Researcher: The target is 1,4-alpha-glucan branching enzyme from Alphaproteobacteria.

Target sequence: MSASKTTTDHDTIRKWAESRDGHPARVKGASNGGLLRIDFGKPEERLEEISWEDFFRIFDENKLAFLFQDRTAEGKVSRFFKFIDRD

Starting antibody Fv, numbered sequentially along each chain: VH: EVQLVESGGGLVKPGGSLRLSCAASGFTFSDYAMHWVRQTPEKRLEWVATISWDSEFKYFPDSVKGRFTISRDNAKNSLYLQMNSLRAEDTAVYYCARDEDEYNYSLDFAMGVWGQGTTVTVSS VL: DIVMTQTPLSLSVTPGQPASISCKSSQRGNALLLSMSLNWYLQKPGQSPQLLIYYAYSRASGVPDRFSGSGSGTDFTLKISRVEAEDVGVYYCMQSLHVPFTFGGGTKVEIK

The predicted pose of the binder on its target:
């Protein structure tokens, strides 16, 4: 795996996602309302777009961190991310 | 219709090699991560390999790491599993499966489309 | 490795009656993250596995609403409110949170 970074900083996550045409989303119909995703393109019927405010509220409440990659090993812009425990 | 068709299974001696193929149709193959899952004679399911849509990330369990390689040819809508140094415990039905989500690099995935499977038997 | 333990190993159900299948993860930790990685598959006799429930709660396309998933902590449940003949097969849970990704051992559902 190419160099990866971890952050909890909201602006860093937002800028990373938006520069890649990513939008904050969650899985439709989830009973807990907190299954987060970032949607990078074609609308998926399973996902609904939410505000960054709601995204980060759920992110913080569940003590998540954001593992992400800026560029692939070949130097292309990367869309790789994963939610992990904040600790 | 969305379809995955595996081929390349067969009977092989321990230490031998096989190359499995998975032909995809009915969807934009290059948008999806792909997976290989095998089912043992005891009916246990085991994840075998994952490849991202752009081939930049490849993941394997320790049981096959170093022996199996995964690759794809997006121009041919094809996924491959090269299996080397085969062992008796590699005997299984091998399925290819498509990730449920477009552009999923994530390690948290679901597999919404499966092929019919191809049988690999490793025996003396 | 994360071990996914399914109970019961088999279940024999009168048509129209409910069924409940348990899947327990050996990994404690963030319940949201585990839920985001927890899926259920059905393998009907002679068929390939098919996705039933993804992300612990969400039904896959075409799956009837008699199937539901739920979870609490490391414990996940698949429920069938009224079992039908077409529901016969082996049910597997799977986690894709940590490599190696692992399946439960399966629960065979049969009709009495």
């Amino acid at each position: 795996m190419s160099a990866s970074k971890t952050t909890t900083d909201h602006d860093t996550i937002r800028k990373w996602a938006e520069s890649r045409d990513g939008h904050p989303a969650r899985v439709k119909g989830a009973s807990n309302g907190g299954l987060l995703r970032i949607d990078f393109g074609k609308p998926e019927e399973r996902l609904e777009e939410i505000s960054w405010e709601d995204f980060f509220r759920i992110f913080d409440e569940n003590k998540l961190a954001f593992l992400f990659q800026d560029r692939t090993a070949e130097g292309k812009v990367s869309r790789f991310f994963k939610f992990i425990d904040r600790d | 219709e969305v379809q995955l068709v595996e081929s390349g299974g067969g009977l092989v001696k321990p230490g031998g090699s096989l190359r499995l193929s998975c032909a995809a149709s009915g969807f934009t193959f290059s948008d999806y991560a792909m997976h290989w899952v095998r089912q043992t004679p005891e009916k246990r399911l085991e994840w075998v390999a994952t490849i991202s849509w752009d081939s930049e990330f490849k993941y394997f369990p320790d049981s096959v790491k170093g022996r199996f390689t995964i690759s794809r040819d997006n121009a041919k809508n094809s996924l491959y599993l090269q299996m080397n140094s085969l062992r008796a415990e590699d005997t299984a039905v091998y399925y290819c499966a498509r990730d449920e989500d477009e552009y999923n690099y994530s390690l948290d995935f679901a597999m919404g489309v499966w092929g019919q499977g191809t049988t690999v038997t490793v025996s003396s | 490795d994360i071990v996914m333990t399914q109970t019961p190993l088999s279940l024999s159900v009168t048509p129209g009656q409910p069924a409940s299948i348990s899947c327990k993860s050996s990994q404690r930790g963030n319940a949201l993250l585990l839920s985001m990685s927890l899926n259920w598959y059905l393998q009907k006799p002679g068929q390939s596995p098919q996705l039933l429930i993804y992300y612990a709660y969400s039904r896959a396309s075409g799956v009837p609403d008699r199937f539901s998933g739920s979870g609490s902590g490391t414990d996940f449940t698949l429920k069938i409110s009224r079992v039908e003949a077409e529901d016969v097969g082996v049910y597997y849970c799977m986690q894709s949170l940590h490599v190696p990704f692992t399946f439960g051992g399966g629960t065979k559902v049969e009709i009495k």

Modeller: All structures and binding outcomes here are computed predictions, not measurements.

Researcher: What does VL L33N/Y55H do? VL L33 rests against target L64, F83, I84 and D85, while VL Y55 touches target V27 and hydrogen-bonds to R37.

Modeller: The predicted effect is negative, so the starting design remains the parent. No reliable binding pose emerges. A polar asparagine probably suits that largely hydrophobic patch poorly, but either replacement could be responsible.

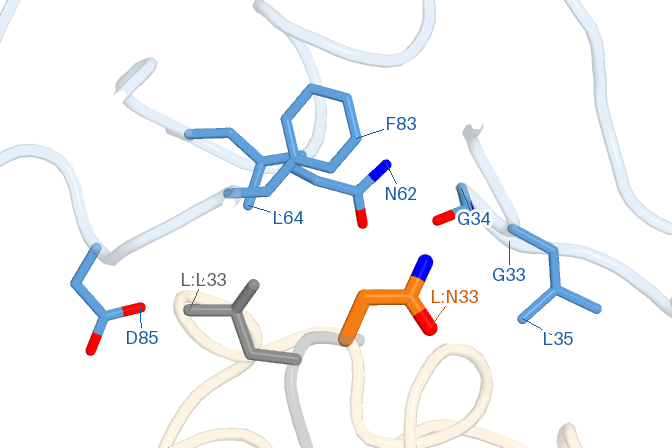
VL L33N near target L35, N62, L64, F83 and D85, with the old side chain gray, the new one orange and target residues blue. Here and below, any dashes link polar atoms that lie close in one sampled model; the text counts only contacts that most of the models share.

Researcher: And VH E56R/Y59L? The glutamate lies against target T72, and the tyrosine grazes target F80.

Modeller: Predicted binding is about the same, and the parent stays. VH R56 keeps the contact and forms a salt bridge with target E74, but nears the positive K76, so attraction and repulsion may cancel. VH L59 makes no consistent contact.

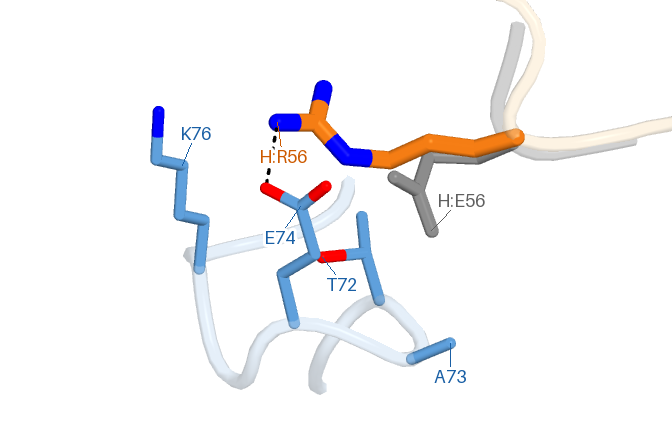
VH E56R beside target T72, A73, E74 and K76.

Researcher: VH L107 leans on target K82, and framework residue VL Y54 on target R46. What about VH L107E/VL Y54E?

Modeller: This design has a positive predicted effect and becomes the parent. Each glutamate keeps its neighbour and adds a salt bridge to it. Matching the target's positive charges likely helps, though the two contributions cannot be separated.

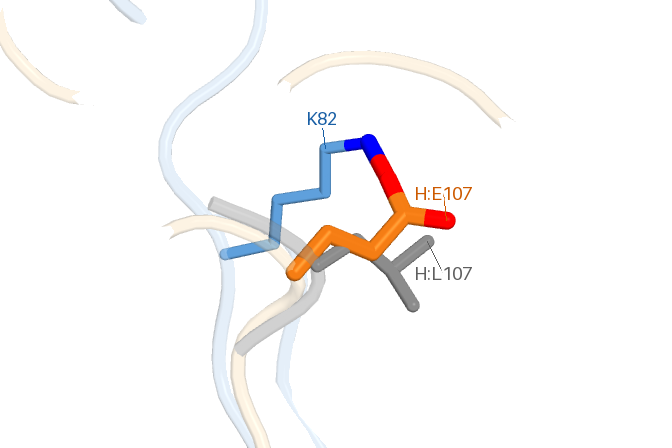
VH L107E beside target K82.

Researcher: How does VH Y103F/VL S35Y fare? The old residues only brush target R79 and L35, respectively.

Modeller: It comes out neutral in the prediction and is not kept. VH F103 still skims target R79, and VL Y35 skims target N32 and L35. Both rings seem too peripheral to matter much.

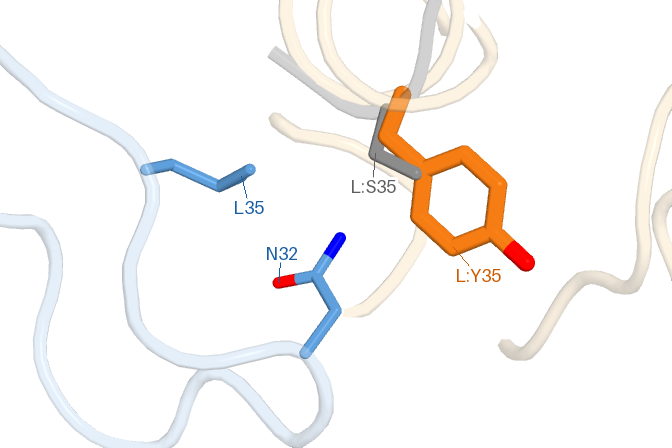
VL S35Y near target N32 and L35.

Researcher: Consider VH E102Y/VL H98E. VH E102 packs against target K42 and pairs with its charge, whereas VL H98 hardly reaches target K82.

Modeller: There is no appreciable predicted effect, so the parent stands. VH Y102 still touches target K42 and trades the salt bridge for a hydrogen bond from its backbone to target E44, perhaps an even exchange. VL E98 finds no lasting partner.

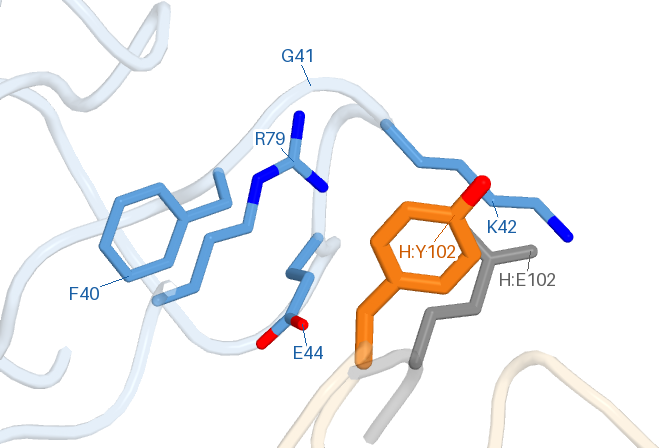
VH E102Y among target F40, K42, E44 and R79.

Researcher: What happens with VL L32F/S58F? The leucine contacts target L35 and N62, and the serine lightly touches target V27 and R46.

Modeller: The predicted effect is positive, and both replacements carry forward. VL F32 keeps the old contacts and extends to target G34, I58 and L64, while VL F58 settles against target V27 and R46. The larger rings plausibly bury more nonpolar surface, though neither can be credited alone.

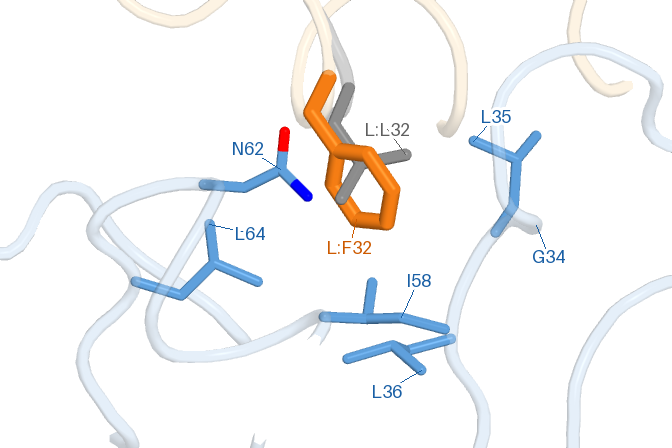
VL L32F among target G34, L35, I58, N62 and L64.

Researcher: VH D101 and VL E54 both form salt bridges with target R46, and the aspartate also sits near the like charge of target E44. What does VH D101N/VL E54Y give?

Modeller: A negative predicted effect, leaving the parent in place. VH N101 touches target R37 and hydrogen-bonds to R46, and VL Y54 rests on that same R46. Both salt bridges are gone, which suggests this arginine prefers at least one acidic partner.

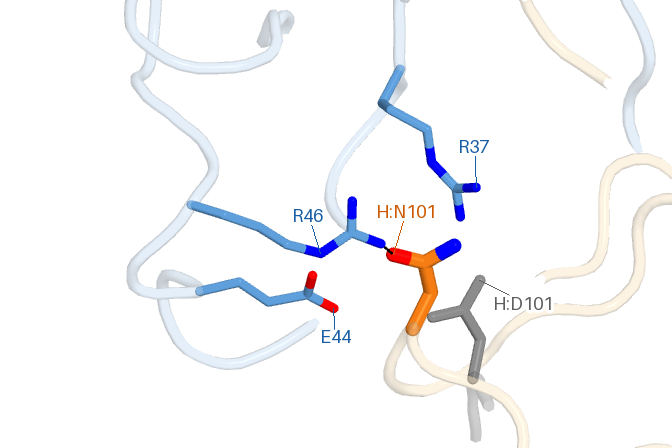
VH D101N near target R37, E44 and R46.

Researcher: And VH D101G/VL F32Y? That changes the aspartate paired with target R46 and the ring covering target G34, L35, I58, N62 and L64.

Modeller: The prediction is essentially unchanged, and so is the parent. VH G101 makes almost no contact. VL Y32 retains most of the packing and hydrogen-bonds to the backbone of target G34 and L36. The aspartate may be dispensable while VL E54 remains, or the new bonds may offset its loss.

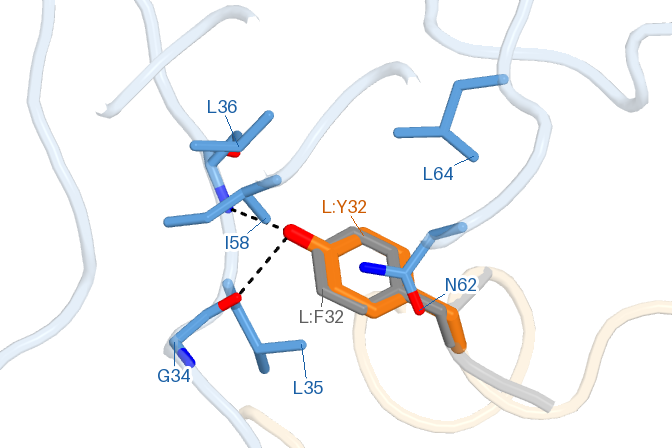
VL F32Y among target G34, L35, L36, I58, N62 and L64.

Researcher: What about VH E56Y/VL F32T? The glutamate touches target T72, and the phenylalanine covers the patch around target L35, I58 and L64.

Modeller: Here the predicted effect is negative, and the design is dropped. VH Y56 gains hydrogen bonds to target Q69 and the A73 backbone, but VL T32 contacts only target N62. Uncovering the hydrophobic patch probably outweighs the gains.

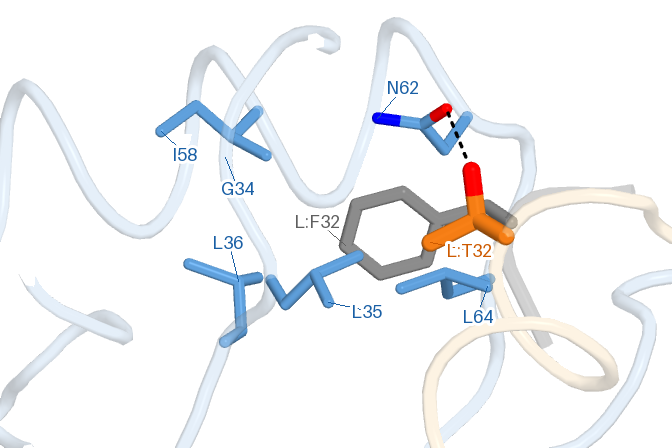
VL F32T with target G34, L35, I58, N62 and L64.

Researcher: VL N30 hydrogen-bonds to target D85 and the N62 backbone, while VL S35 just grazes target L35. How does VL N30D/S35G compare?

Modeller: The parent stays, because the predicted effect is negative. VL D30 loses both bonds and puts a negative charge beside target D85, and VL F32 loses touch with target G34 and I58. VL G35 remains marginal. The likelier cause is swapping a hydrogen-bond donor for a repelled acid, although glycine could also loosen the loop.

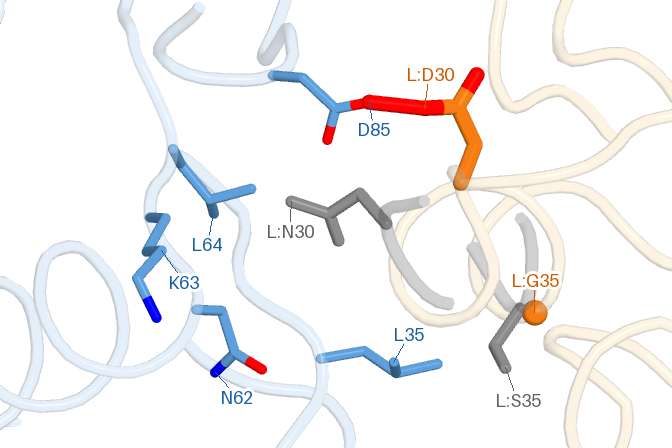
VL N30D/S35G near target L35, N62, K63, L64 and D85.

Researcher: Take VL F32Y/F58V. The first ring lies on the patch around target L35, and the second on target V27 and R46.

Modeller: The pair is predicted to be neutral and is not adopted. VL Y32 again bonds to the backbone of target G34 and L36, while VL V58 holds target V27 but loses R46. Tyrosine looks like a workable substitute, and the smaller valine is either sufficient or compensated for.

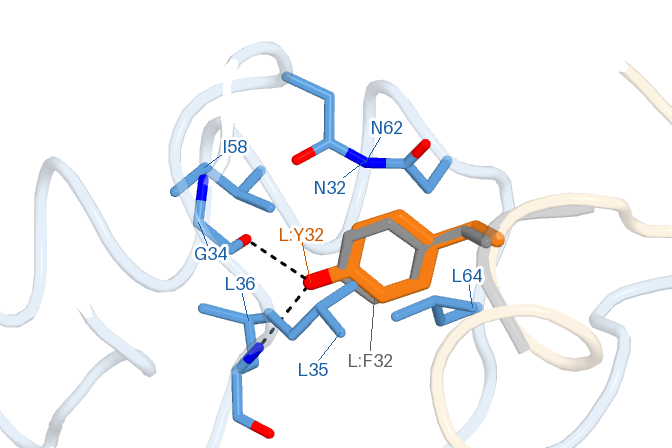
VL F32Y with target G34, L35, L36, I58, N62 and L64.

Researcher: What follows from VH D101E/VL L33K? The aspartate pairs with target R46, and the leucine sits on target L64, F83, I84 and D85.

Modeller: The effect on predicted binding is negative, so neither is kept. VH E101 moves its salt bridge to target R37 and stays near E44. VL K33 retains only target I84. As with asparagine earlier, a polar side chain seems a poor substitute for leucine on this surface.

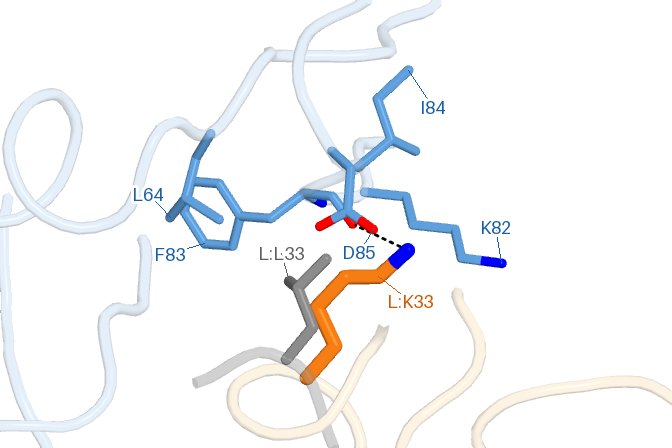
VL L33K near target L64, K82, F83, I84 and D85.

Researcher: And VH D108P/VL F32D? VH D108 scarcely touches target R37, while VL F32 spans target G34, L35, I58, N62 and L64.

Modeller: The predicted effect is strongly negative, and the parent is retained. The pose is too uncertain to read contacts from. Burying a charge against hydrophobic residues would be costly, and proline might also distort CDR-H3.

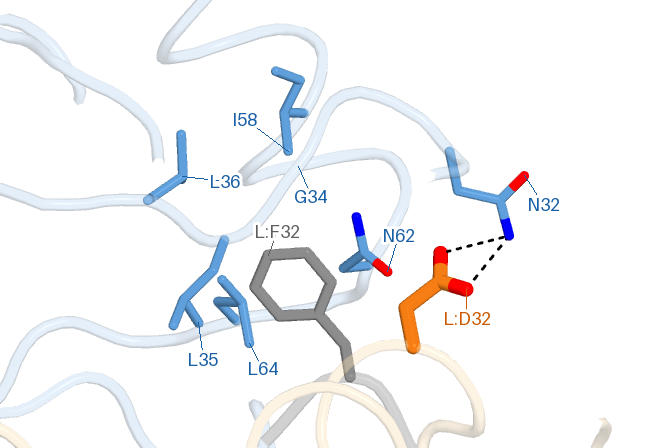
VL F32D with target G34, L35, I58, N62 and L64.

Researcher: VH E107 has a salt bridge with target K82. VL Y55 contacts target V27, L35 and R37, and hydrogen-bonds to R37 and R46. What does VH E107G/VL Y55W do?

Modeller: Its predicted effect is strongly positive, making it the new parent. VL W55 loses those hydrogen bonds but lies against target V27, L35, R37 and R46. VH G107 gives up the salt bridge, while nearby VH Y105 leaves target F80, meets F40 and forms a backbone-to-backbone hydrogen bond with F81. The broad indole may cover the nonpolar residues and arginines better, and glycine may let CDR-H3 settle against the target strand. Either or both could explain the gain.

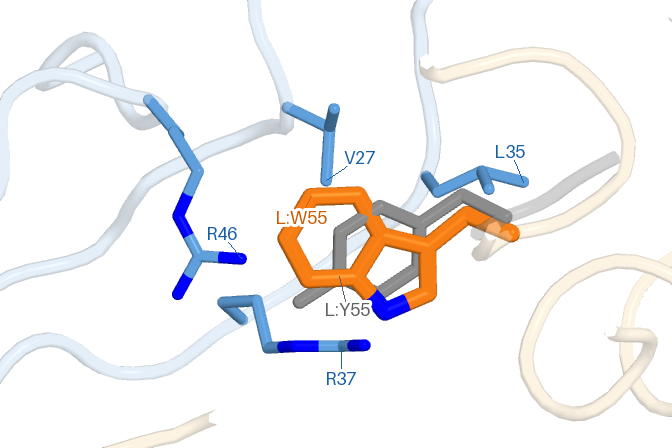
VL Y55W among target V27, L35, R37 and R46.

Researcher: How about VH E56D/D108N? VH E56 now touches target T72 and hydrogen-bonds to Q69 and the A73 backbone, and VH D108 now has a salt bridge with target R37.

Modeller: That has a negative predicted effect and is set aside. VH D56 loses those contacts and sits near the like-charged target E74, while VH N108 has no stable partner. VH Y105 also loses target F40 and F81. Shorter reach and the missing charge pair may both contribute.

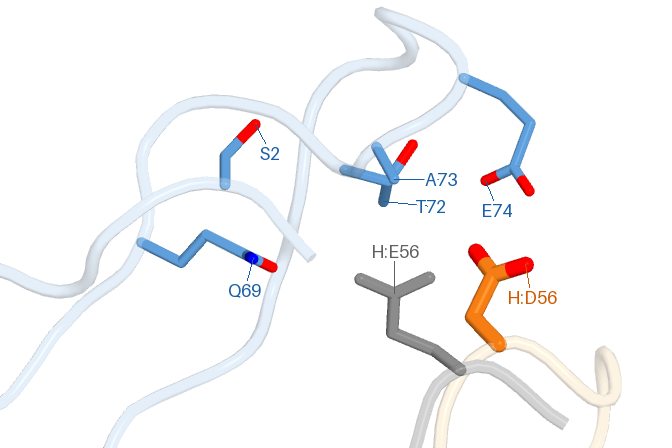
VH E56D near target Q69, T72, A73 and E74.

Researcher: And VH E56D/VL W55Y? The glutamate reaches target Q69, T72 and A73, and the tryptophan covers target V27, L35, R37 and R46.

Modeller: The predicted effect is negative, so the parent holds. VH D56 only brushes target T72. VL Y55 regains hydrogen bonds to both arginines but no longer packs against them. Both designs with VH D56 do worse, suggesting aspartate is too short, though the smaller ring may also cost something.

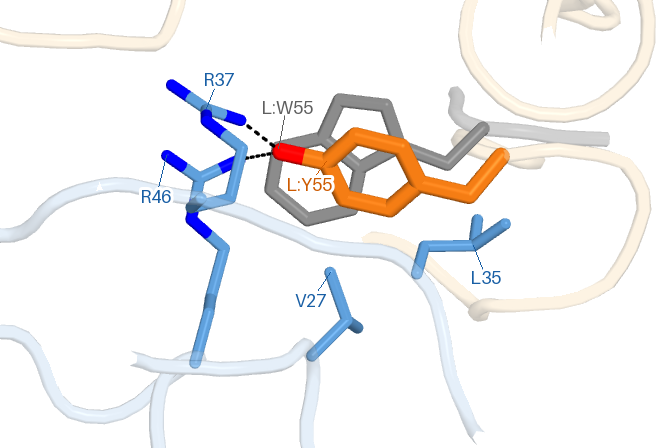
VL W55Y among target V27, L35, R37 and R46.

Researcher: Which design is best overall?

Modeller: The one carrying VH L107G and VL L32F/Y54E/Y55W/S58F. Its predicted binding is far better than the starting design's, with moderate confidence in the modelled interface.

Its sequence is: VH: EVQLVESGGGLVKPGGSLRLSCAASGFTFSDYAMHWVRQTPEKRLEWVATISWDSEFKYFPDSVKGRFTISRDNAKNSLYLQMNSLRAEDTAVYYCARDEDEYNYSGDFAMGVWGQGTTVTVSS VL: DIVMTQTPLSLSVTPGQPASISCKSSQRGNAFLLSMSLNWYLQKPGQSPQLLIEWAYFRASGVPDRFSGSGSGTDFTLKISRVEAEDVGVYYCMQSLHVPFTFGGGTKVEIK

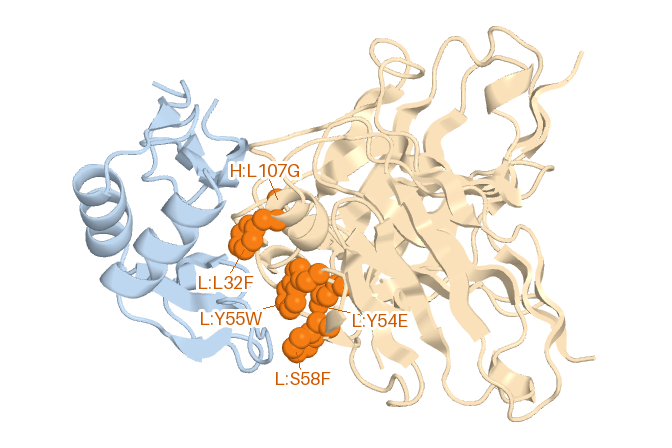
The whole final complex, with the target pale blue, the binder pale orange and side chains that differ from the start as orange spheres.

Researcher: What does this target want from a binder?

Modeller: The replacements come in pairs, so individual preferences are inferred. The predictions favor broad hydrophobic coverage: phenylalanine or tyrosine at VL 32 over target L35, I58 and L64, leucine at VL 33 against target L64, F83 and I84, tryptophan at VL 55 across target V27, L35, R37 and R46, and a nonpolar side chain at VL 58.

Around that core, they favor acidic partners for the arginines, with VL E54 at target R46 and VH D108 at target R37. They also favor the amide of VL N30 beside target D85, the reach of VH E56 toward target Q69, and glycine at VH 107, with VH Y105 lying against target F40 and F81.

They disfavor small polar or charged residues at VL 32 and 33, an acid at VL 30, shortening VH 56 to aspartate, and removing both acidic partners of target R46.